# Nanobody recognition of SUN_1622

The target was the probable transcriptional regulatory protein SUN_1622.

Target sequence: MGRAFEYRKAAKMKRWGTMSRVFPKLGKIITMAAKEGGLDPDMNPKLRTAILNAKAQNMPKDNIDAAIKRAAAKDAADIKEITYDVKAHYGVQMIVECATDNHTRTVANVKAILNRNGGEMLTSGSLNFMFTKKAVFVFDKTDDMDLEELELDLIDYGLEEIEEDVEPQENGNDKAIVRIYGEFTSFGELSKALEDKGIEVKKATIEYIANTPVELDEKQLEEIEALIDKLEDDEDVQNVFTNIN

Starting nanobody, numbered sequentially along the chain: DVQLVESGGGLVNPGGSLRLSCAASGRTFSNYYYGWFRQAPGKEREFVVAIKVNGSTIDAVSLEGRFTISRDNAKNTVYLQINSLRPEDTAVYYCASIPALPFVTLEEEEEYAYWGQGTLVTVSS

The predicted pose of the binder on its target:
């Protein structure tokens, strides 16, 4: 999760508009979680986490409520989670996470995008050793936080890394944030530890982190970002993780 | 943070049936999906079956439906029903929990957060 990745995120959000592209994908995750575990977030941790992440992206309450209600519909689609391993030019590797009610449509669409844009779908599992799943939490940095003390406290709960960063605001100013990484299997322990410390988390996700990132020049990066944009335009695609530094 | 305790193992005759239990304590039972793994003498531990919060399951294809997982959310307990037992089913059976999050891989033992100590099933030959 490098600074170049965060810069691209900001440009993507400006170009595509949040309501037209991001909110439908967040809503799909909410609907999926509600269909699996019930409509009450207090009794459904997967749903509670999906709502937390949606609120952090400024998804309106009405959109969140509508996504939950869709899970109760008599004809609610049965959404499946599928992951594709992908390679592209310049040594780029990608993990493409999809949520879909039609596996055949999704694999055909993703393959078509890849074939037209210099990518190739790999055999499932081909990238298992190239990426590591990590628990990732983000929260605002307060003036009274001692990050060294927090790091020491969280190590016993599976913390692997803590870093400071800045997050662009709508007013053009930056806001100080803290990002922590932990073992995937420690997601619950880290989440509980943060809650017990009274820290309000604004992002709680699992991400694929490349074990050996590649460096691209500006022209190469532009080409790969175009491929990533086309993948993310597909309504079945939730996330694209890469080994780009 | 979650404790898993298996029970119900023992010595059984070929063709018999056995029901294993996995009692979960600690954090909220609905925070996790659950799986069963087994390790035969001299072999690597292998995936058997897993269950999500809503009861949907994923089975190891090689076991041909002889293993049925279920969960009782009211009792915080997971069960493994083993039918038509064969000598090759002799193994230590482990219950494990994996975070109930999007895009987890239920077949991969490295993704499971908490493990029981195991219960031995011996099928006489």
């Amino acid at each position: 999760m490098g600074r170049a990745f965060e810069y691209r995120k900001a440009a993507k959000m400006k170009r595509w508009g949040t309501m037209s592209r991001v909110f439908p994908k967040l809503g799909k995750i909410i609907t999926m979680a509600a269909k699996e575990g019930g409509l009450d977030p207090d009794m459904n941790p997967k749903l509670r986490t999906a709502i937390l992440n949606a609120k952090a992206q400024n998804m309106p309450k009405d959109n969140i409520d509508a996504a939950i209600k869709r899970a109760a519909a008599k004809d609610a689609a049965d959404i499946k989670e599928i992951t594709y391993d992908v390679k592209a030019h310049y040594g780029v590797q990608m993990i493409v996470e999809c949520a879909t009610d039609n596996h055949t449509r999704t694999v055909a669409n993703v393959k078509a995008i890849l074939n037209r844009n210099g990518g190739e779908m790999l055999t499932s599992g081909s990238l298992n050793f190239m990426f590591t799943k990590k628990a990732v939490f983000v929260f605002d940095k307060t003036d009274d936080m001692d990050l060294e003390e927090l790091e020491l406290d969280l190590i016993d709960y599976g913390l692997e890394e803590i870093e400071e960063d800045v997050e662009p605001q709508e007013n053009g100013n930056d806001k100080a944030i803290v990002r922590i990484y932990g073992e995937f299997t420690s997601f619950g322990e880290l989440s509980k530890a943060l809650e017990d410390k009274g820290i309000e988390v604004k992002k709680a996700t699992i991400e694929y982190i490349a074990n050996t990132p590649v460096e691209l020049d500006e022209k190469q990066l532009e080409e790969i970002e175009a491929l990533i944009d086309k993948l993310e335009d597909d309504e079945d695609v939730q996330n694209v993780f890469t080994n780009i530094n | 943070d979650v404790q898993l305790v298996e029970s119900g193992g023992g010595l059984v005759n070929p063709g018999g049936s056995l029901r294993l239990s996995c009692a979960a304590s600690g954090r909220t039972f609905s925070n996790y999906y659950y799986g069963w793994f087994r390790q035969a003498p001299g072999k690597e531990r292998e995936f058997v079956v897993a269950i999500k919060v809503n009861g949907s399951t994923i089975d190891a294809v090689s076991l041909e439906g002889r293993f049925t997982i279920s969960r009782d959310n009211a009792k915080n307990t997971v069960y493994l029903q083993i039918n038509s037992l064969r000598p090759e089913d002799t193994a230590v059976y482990y219950c494990a929990s994996i975070p109930a999050l999007p895009f987890v891989t239920l077949e991969e033992e490295e993704e499971y957060a908490y493990w029981g100590q195991g219960t031995l099933v011996t099928v006489s030959s």

All structures here were modelled, and every effect on binding should be read as a prediction rather than a measurement.

## P102G

The P102G substitution in CDR3 registered as probably neutral for predicted affinity. The binder's Pro102 had rested against Lys46 in a target helix, and glycine replaced that contact with a backbone hydrogen bond to the same lysine. Nearby, the binder's Phe103 reached the target's Ile29 and Ala99, while its backbone hydrogen bond to the target's Glu81 passed to the neighbouring Val104. These exchanges apparently balanced out, and the starting design remained the current lead.

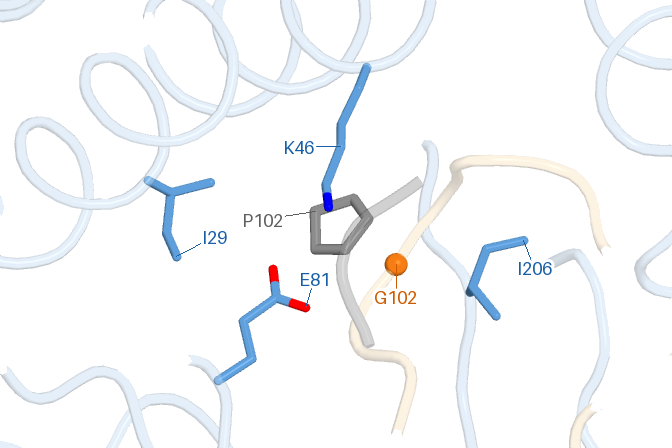
P102G with the target's Ile29, Lys46 and Glu81, showing the old side chain in gray, the new residue in orange and target residues in blue. These views use one predicted model apiece and draw its polar contacts as dashes; the discussion ignores those that don't recur across predictions.

## P99Y

Once P99Y was introduced into CDR3, the binder was predicted to hold the target more tightly. Pro99 had touched the target's Phe184, whereas tyrosine lay against Pro45, Phe187 and Gly188. Its broad ring probably helped by spanning separate helical segments of the target, and glycine, having no side chain, leaves room for a ring to approach closely. The binder's Arg27 also gained a salt bridge to the target's Glu189. This design became the current lead.

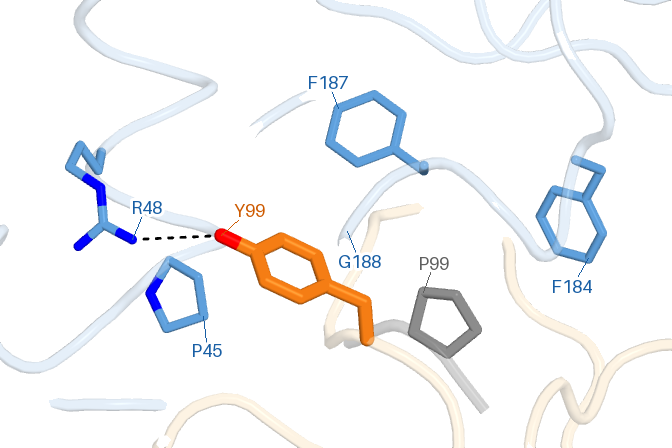
P99Y with the target's Pro45, Phe184, Phe187 and Gly188.

## F103W

In terms of predicted binding, F103W left the binder on par with the current lead. Phe103 of CDR3 sat against the target's strand residues Glu81, Glu97, Cys98 and Gln238. Tryptophan kept those contacts, reached Ile29 and hydrogen-bonded to the backbone of Cys98. However, a backbone hydrogen bond to the target's Lys133 disappeared, as did the binder's Arg27 salt bridge and some CDR2 contacts with the target's Glu36. The site seemed to accept a larger ring without rewarding it, and Phe103 stayed.

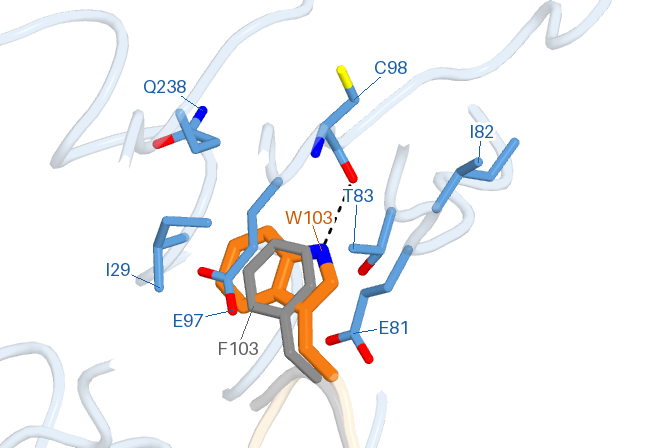
F103W with the target's Ile29, Glu81, Glu97, Cys98 and Gln238.

## N31M, P102Q and F103N

Together, N31M, P102Q and F103N rendered the binder far weaker in the predictions than the current lead. Met31 in CDR1 added the target's Met43 to an existing contact with Pro45, and Gln102 touched the target's Glu81 as well as Lys46. Asn103 hydrogen-bonded to the target's Glu97 but no longer covered Glu81, Cys98 or Gln238. Losing that aromatic surface was a plausible cause, although no substitution here was tested alone. None was kept.

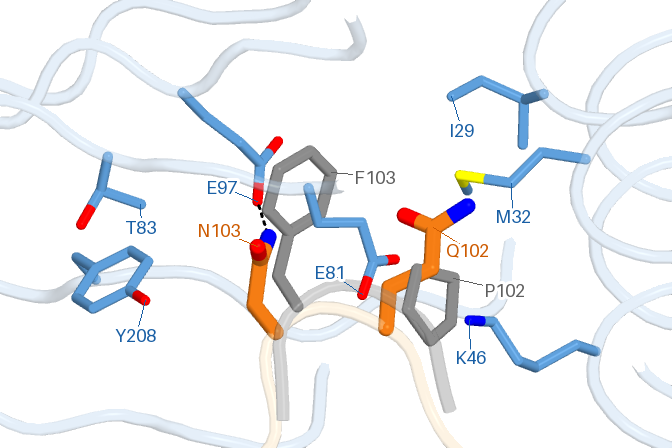
F103N and P102Q with the target's Lys46, Glu81 and Glu97.

## A113Q

Next to the current lead, the A113Q design was predicted to bind worse. Ala113 of CDR3 had touched the target's helical Thr185. Glutamine preserved that contact and added hydrogen bonds to the Thr185 backbone and to Glu189, while the binder's Arg27 lost its salt bridge to the same glutamate. The contacts did not clearly explain the decline, though new hydrogen bonds may bring little when they merely replace bonds to water. Alanine was retained.

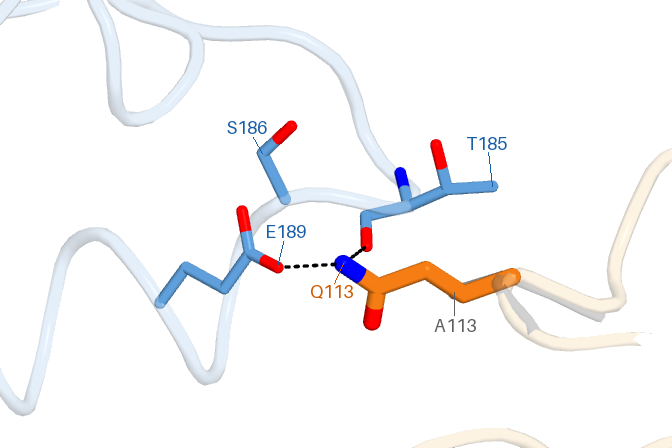
A113Q with the target's Thr185 and Glu189.

## P102F

The P102F substitution registered as a predicted gain in affinity. Where proline had met only the target's Lys46, phenylalanine also reached Ile29, Met32, Ala33 and Glu81. Ile29, Met32 and Ala33 form a nonpolar patch on a helix, and covering it probably supplied a benefit that neither proline nor glycine could offer. The design became the current lead despite losing some CDR2 contacts with the target's Glu36.

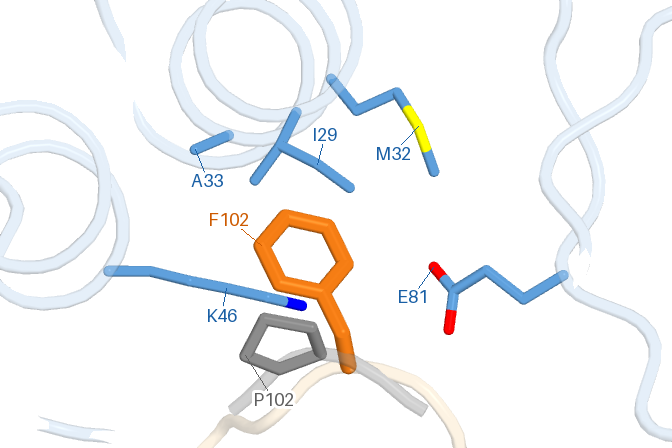
P102F with the target's Ile29, Met32, Ala33, Lys46 and Glu81.

## E108P

With E108P in place, the binder was expected to bind the target much as before. Neither glutamate nor proline at this CDR3 position made a lasting contact with the target. Removing a charge and restricting the backbone apparently mattered little there, and the substitution was not carried forward.

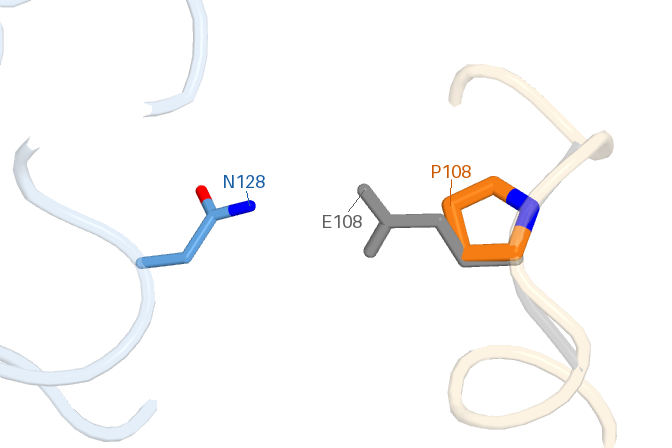
E108P with the target's Asn128.

## R27K, N31I and F102Y

As for modelled binding, R27K, N31I and F102Y made the binder inferior to the current lead. Arg27 in CDR1 had paired with the target's Glu189 and leaned against Lys192; lysine lost both interactions and left its positive charge near that of Lys192. Ile31 touched the target's Pro45, as asparagine had. Tyr102 hydrogen-bonded to the backbone of the target's Ile29 but gave up Ala33 and Glu81. Charge repulsion or a poorer ring fit could have been responsible, but their effects could not be separated. The current lead stood.

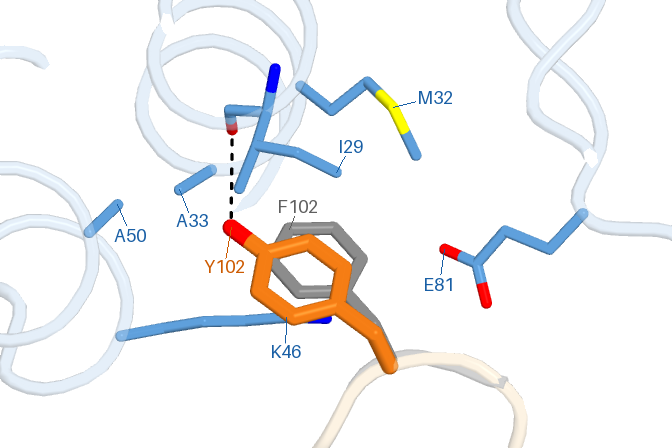
F102Y with the target's Ile29, Met32, Ala33, Lys46 and Glu81.

## E111T

The E111T substitution left the binder about as potent in the predictions as the current lead. Glu111 of CDR3 had rested against the target's Phe184, while the shorter threonine only grazed Phe184 and Thr185. The binder's Ile98 shifted its contact from Phe184 to Thr185. The glutamate's contribution therefore seemed small, but replacing it offered no advantage, and it stayed.

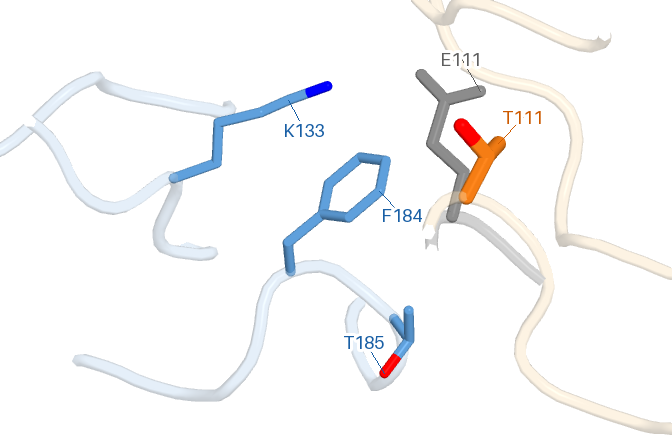
E111T with the target's Lys133, Phe184 and Thr185.

## Y33N, V53Y and L101Y

Compared with the current lead, the design carrying Y33N, V53Y and L101Y was predicted to bind better. In CDR1, Asn33 gave up the hydrogen bonds that Tyr33 had made to the target's Glu36 and Lys46. In CDR2, Val53 had contacted only Glu36, whereas Tyr53 lay across the target's Glu36, Gly37, Pro45 and Lys46 and hydrogen-bonded to Glu36 and the loop residue Asn44. The binder's Lys52 also gained a salt bridge to Glu36.

In CDR3, Tyr101 kept leucine's contacts with the target's Phe187 and Ile206, lost those with Phe184 and Lys46, and added Thr205 and a hydrogen bond to the Ile206 backbone. Both new tyrosines combined ring contact with hydrogen bonding, although this design alone could not apportion the credit. All three substitutions passed into the current lead.

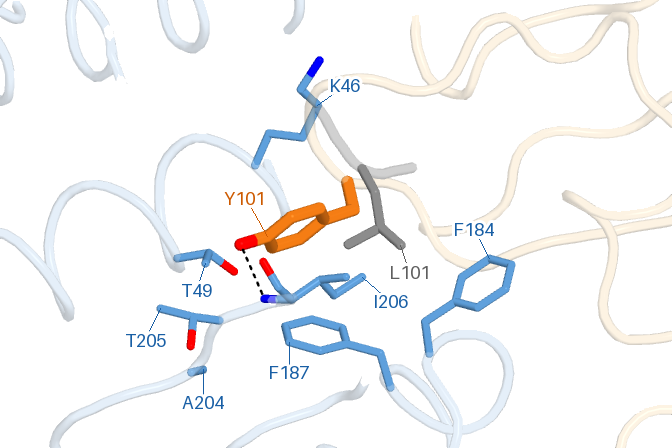
L101Y with the target's Phe184, Phe187, Thr205 and Ile206.

## Y53H, Y101L and Y114K

The combination of Y53H, Y101L and Y114K registered as a predicted loss of affinity. Of the target residues that Tyr53 had covered, histidine kept only Pro45. Leu101 regained the target's Phe184 but lost Thr205 and the hydrogen bond to Ile206. At the end of CDR3, Lys114 formed a salt bridge to the target's Glu189 in place of tyrosine's ring contact and hydrogen bond. The new charge pair apparently could not offset the loss of the tyrosines, whose separate contributions remained unresolved. The design was set aside.

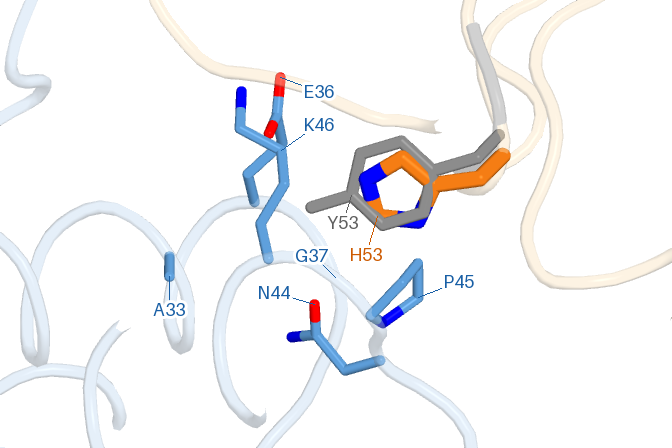
Y53H with the target's Glu36, Gly37, Asn44, Pro45 and Lys46.

## F102V

Once F102V was made, the binder was predicted to hold the target more loosely. Valine touched the target's Met32 but lost Ile29, Ala33, Lys46 and Glu81, and the binder's Lys52 now sat near the like-charged Lys46 of the target. Because valine is also nonpolar, the result suggested that this site needed reach and breadth as well as hydrophobicity. Phe102 was retained.

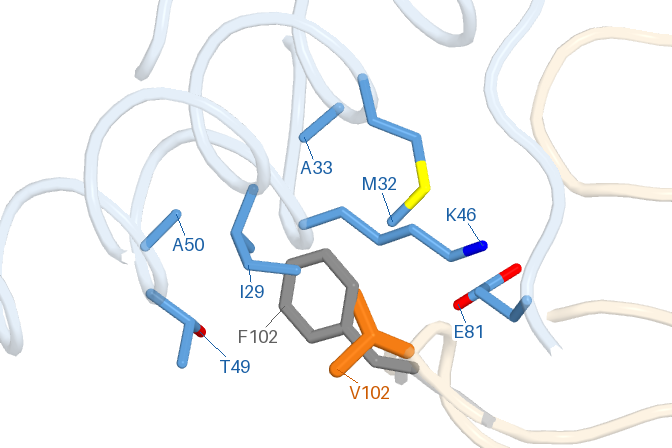
F102V with the target's Ile29, Met32, Ala33, Lys46 and Glu81.

## R27G

For predicted binding, R27G put the binder level with the current lead. By this stage Arg27 had already lost its salt bridge and only leaned against the target's Lys192. Glycine made no persistent contact, so that remaining interaction was presumably worth little. The current lead kept its arginine.

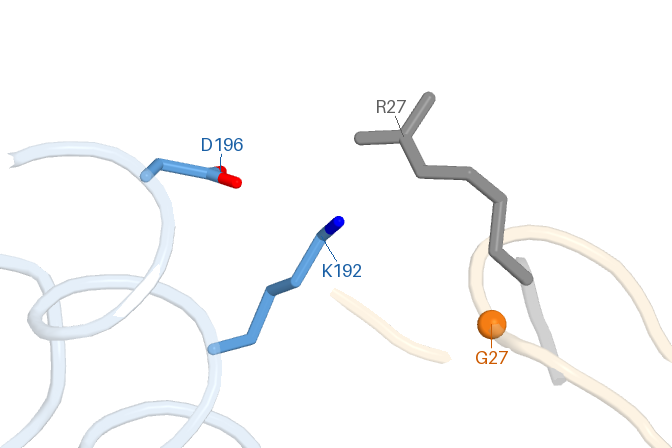
R27G with the target's Lys192 and Asp196.

## Y53V

Restoring valine through Y53V rendered the binder less potent than the current lead in the predictions. Val53 touched only the target's Pro45, losing the hydrogen bonds to Glu36 and Asn44 and the cover over Gly37 and Lys46. The binder's Phe102 also lost contact with the target's Glu81. This single reversion showed that Tyr53 mattered in this background, probably because it offered both a broad ring and a far-reaching hydroxyl. Tyrosine stayed.

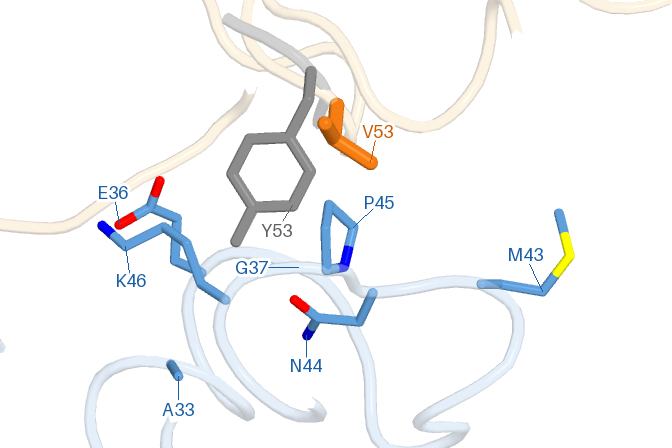
Y53V with the target's Glu36, Gly37, Asn44, Pro45 and Lys46.

## N54D, A100V and F103Y

Beside the current lead, the design with N54D, A100V and F103Y was predicted to bind far worse. It could not be placed reliably on the target, so its new contacts were unknown. In the current lead, Asn54 of CDR2 hydrogen-bonded to the backbone of the target's Glu36, Ala100 of CDR3 nestled against the target's Pro45 and Lys46, and Phe103 covered the strand surface around the target's Glu97. Aspartate might have repelled Glu36, valine might have crowded the helix, or the added hydroxyl might have fitted poorly. None of these possibilities was isolated, and the design was dropped.

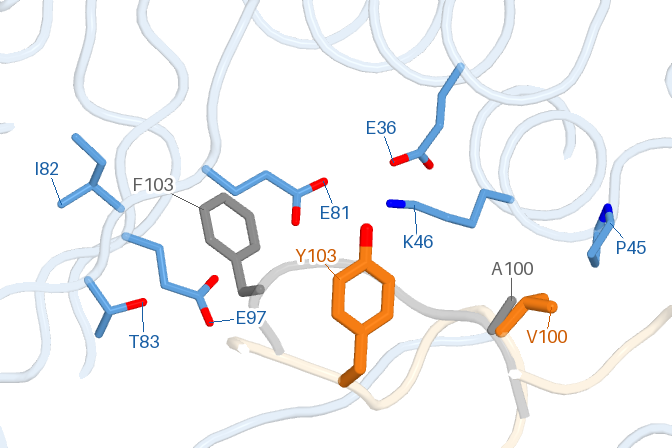
F103Y and A100V, laid onto the earlier design's pose, with the target's Pro45, Lys46, Glu81 and Glu97.

## The final design

The best design overall carried Y33N, V53Y, P99Y, L101Y and P102F. It was predicted to bind far better than the starting nanobody, and its interface was modelled with confidence.

Final sequence: DVQLVESGGGLVNPGGSLRLSCAASGRTFSNYNYGWFRQAPGKEREFVVAIKYNGSTIDAVSLEGRFTISRDNAKNTVYLQINSLRPEDTAVYYCASIYAYFFVTLEEEEEYAYWGQGTLVTVSS

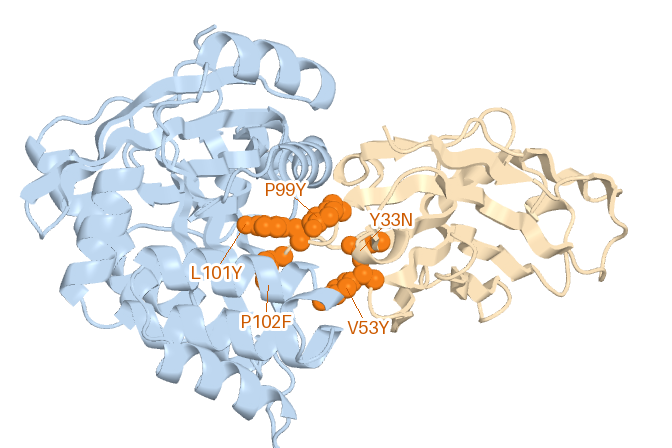
The whole final complex, with the target in pale blue, the binder in pale orange and the side chains that differ from the start as orange spheres.

## What this target wants from a binder

The predictions favored a cluster of aromatic side chains in CDR3, supported by another in CDR2. Single substitutions gave the clearest evidence for three binder positions: Tyr99 across the target's Pro45, Phe187 and Gly188; Phe102 on its nonpolar Ile29, Met32 and Ala33 patch; and Tyr53, with its ring over Gly37, Pro45 and Lys46 and hydrogen bonds to Glu36 and Asn44. The binder's Tyr101 appeared well suited to the target's Phe187 and Ile206 but was never tested alone. At binder position 103, phenylalanine and tryptophan served about equally on the target's strands.

The predictions disfavored valine at binder positions 53 and 102, and glutamine in place of Ala113. Asparagine or tyrosine at 103, aspartate at 54 and valine at 100 warranted caution, though they appeared only in combinations that fell far behind. The single changes tried at 27, 108 and 111 made little difference. Overall, the models favored broad ring contact, while extra hydrogen bonds or a new salt bridge did not by themselves ensure tighter predicted binding.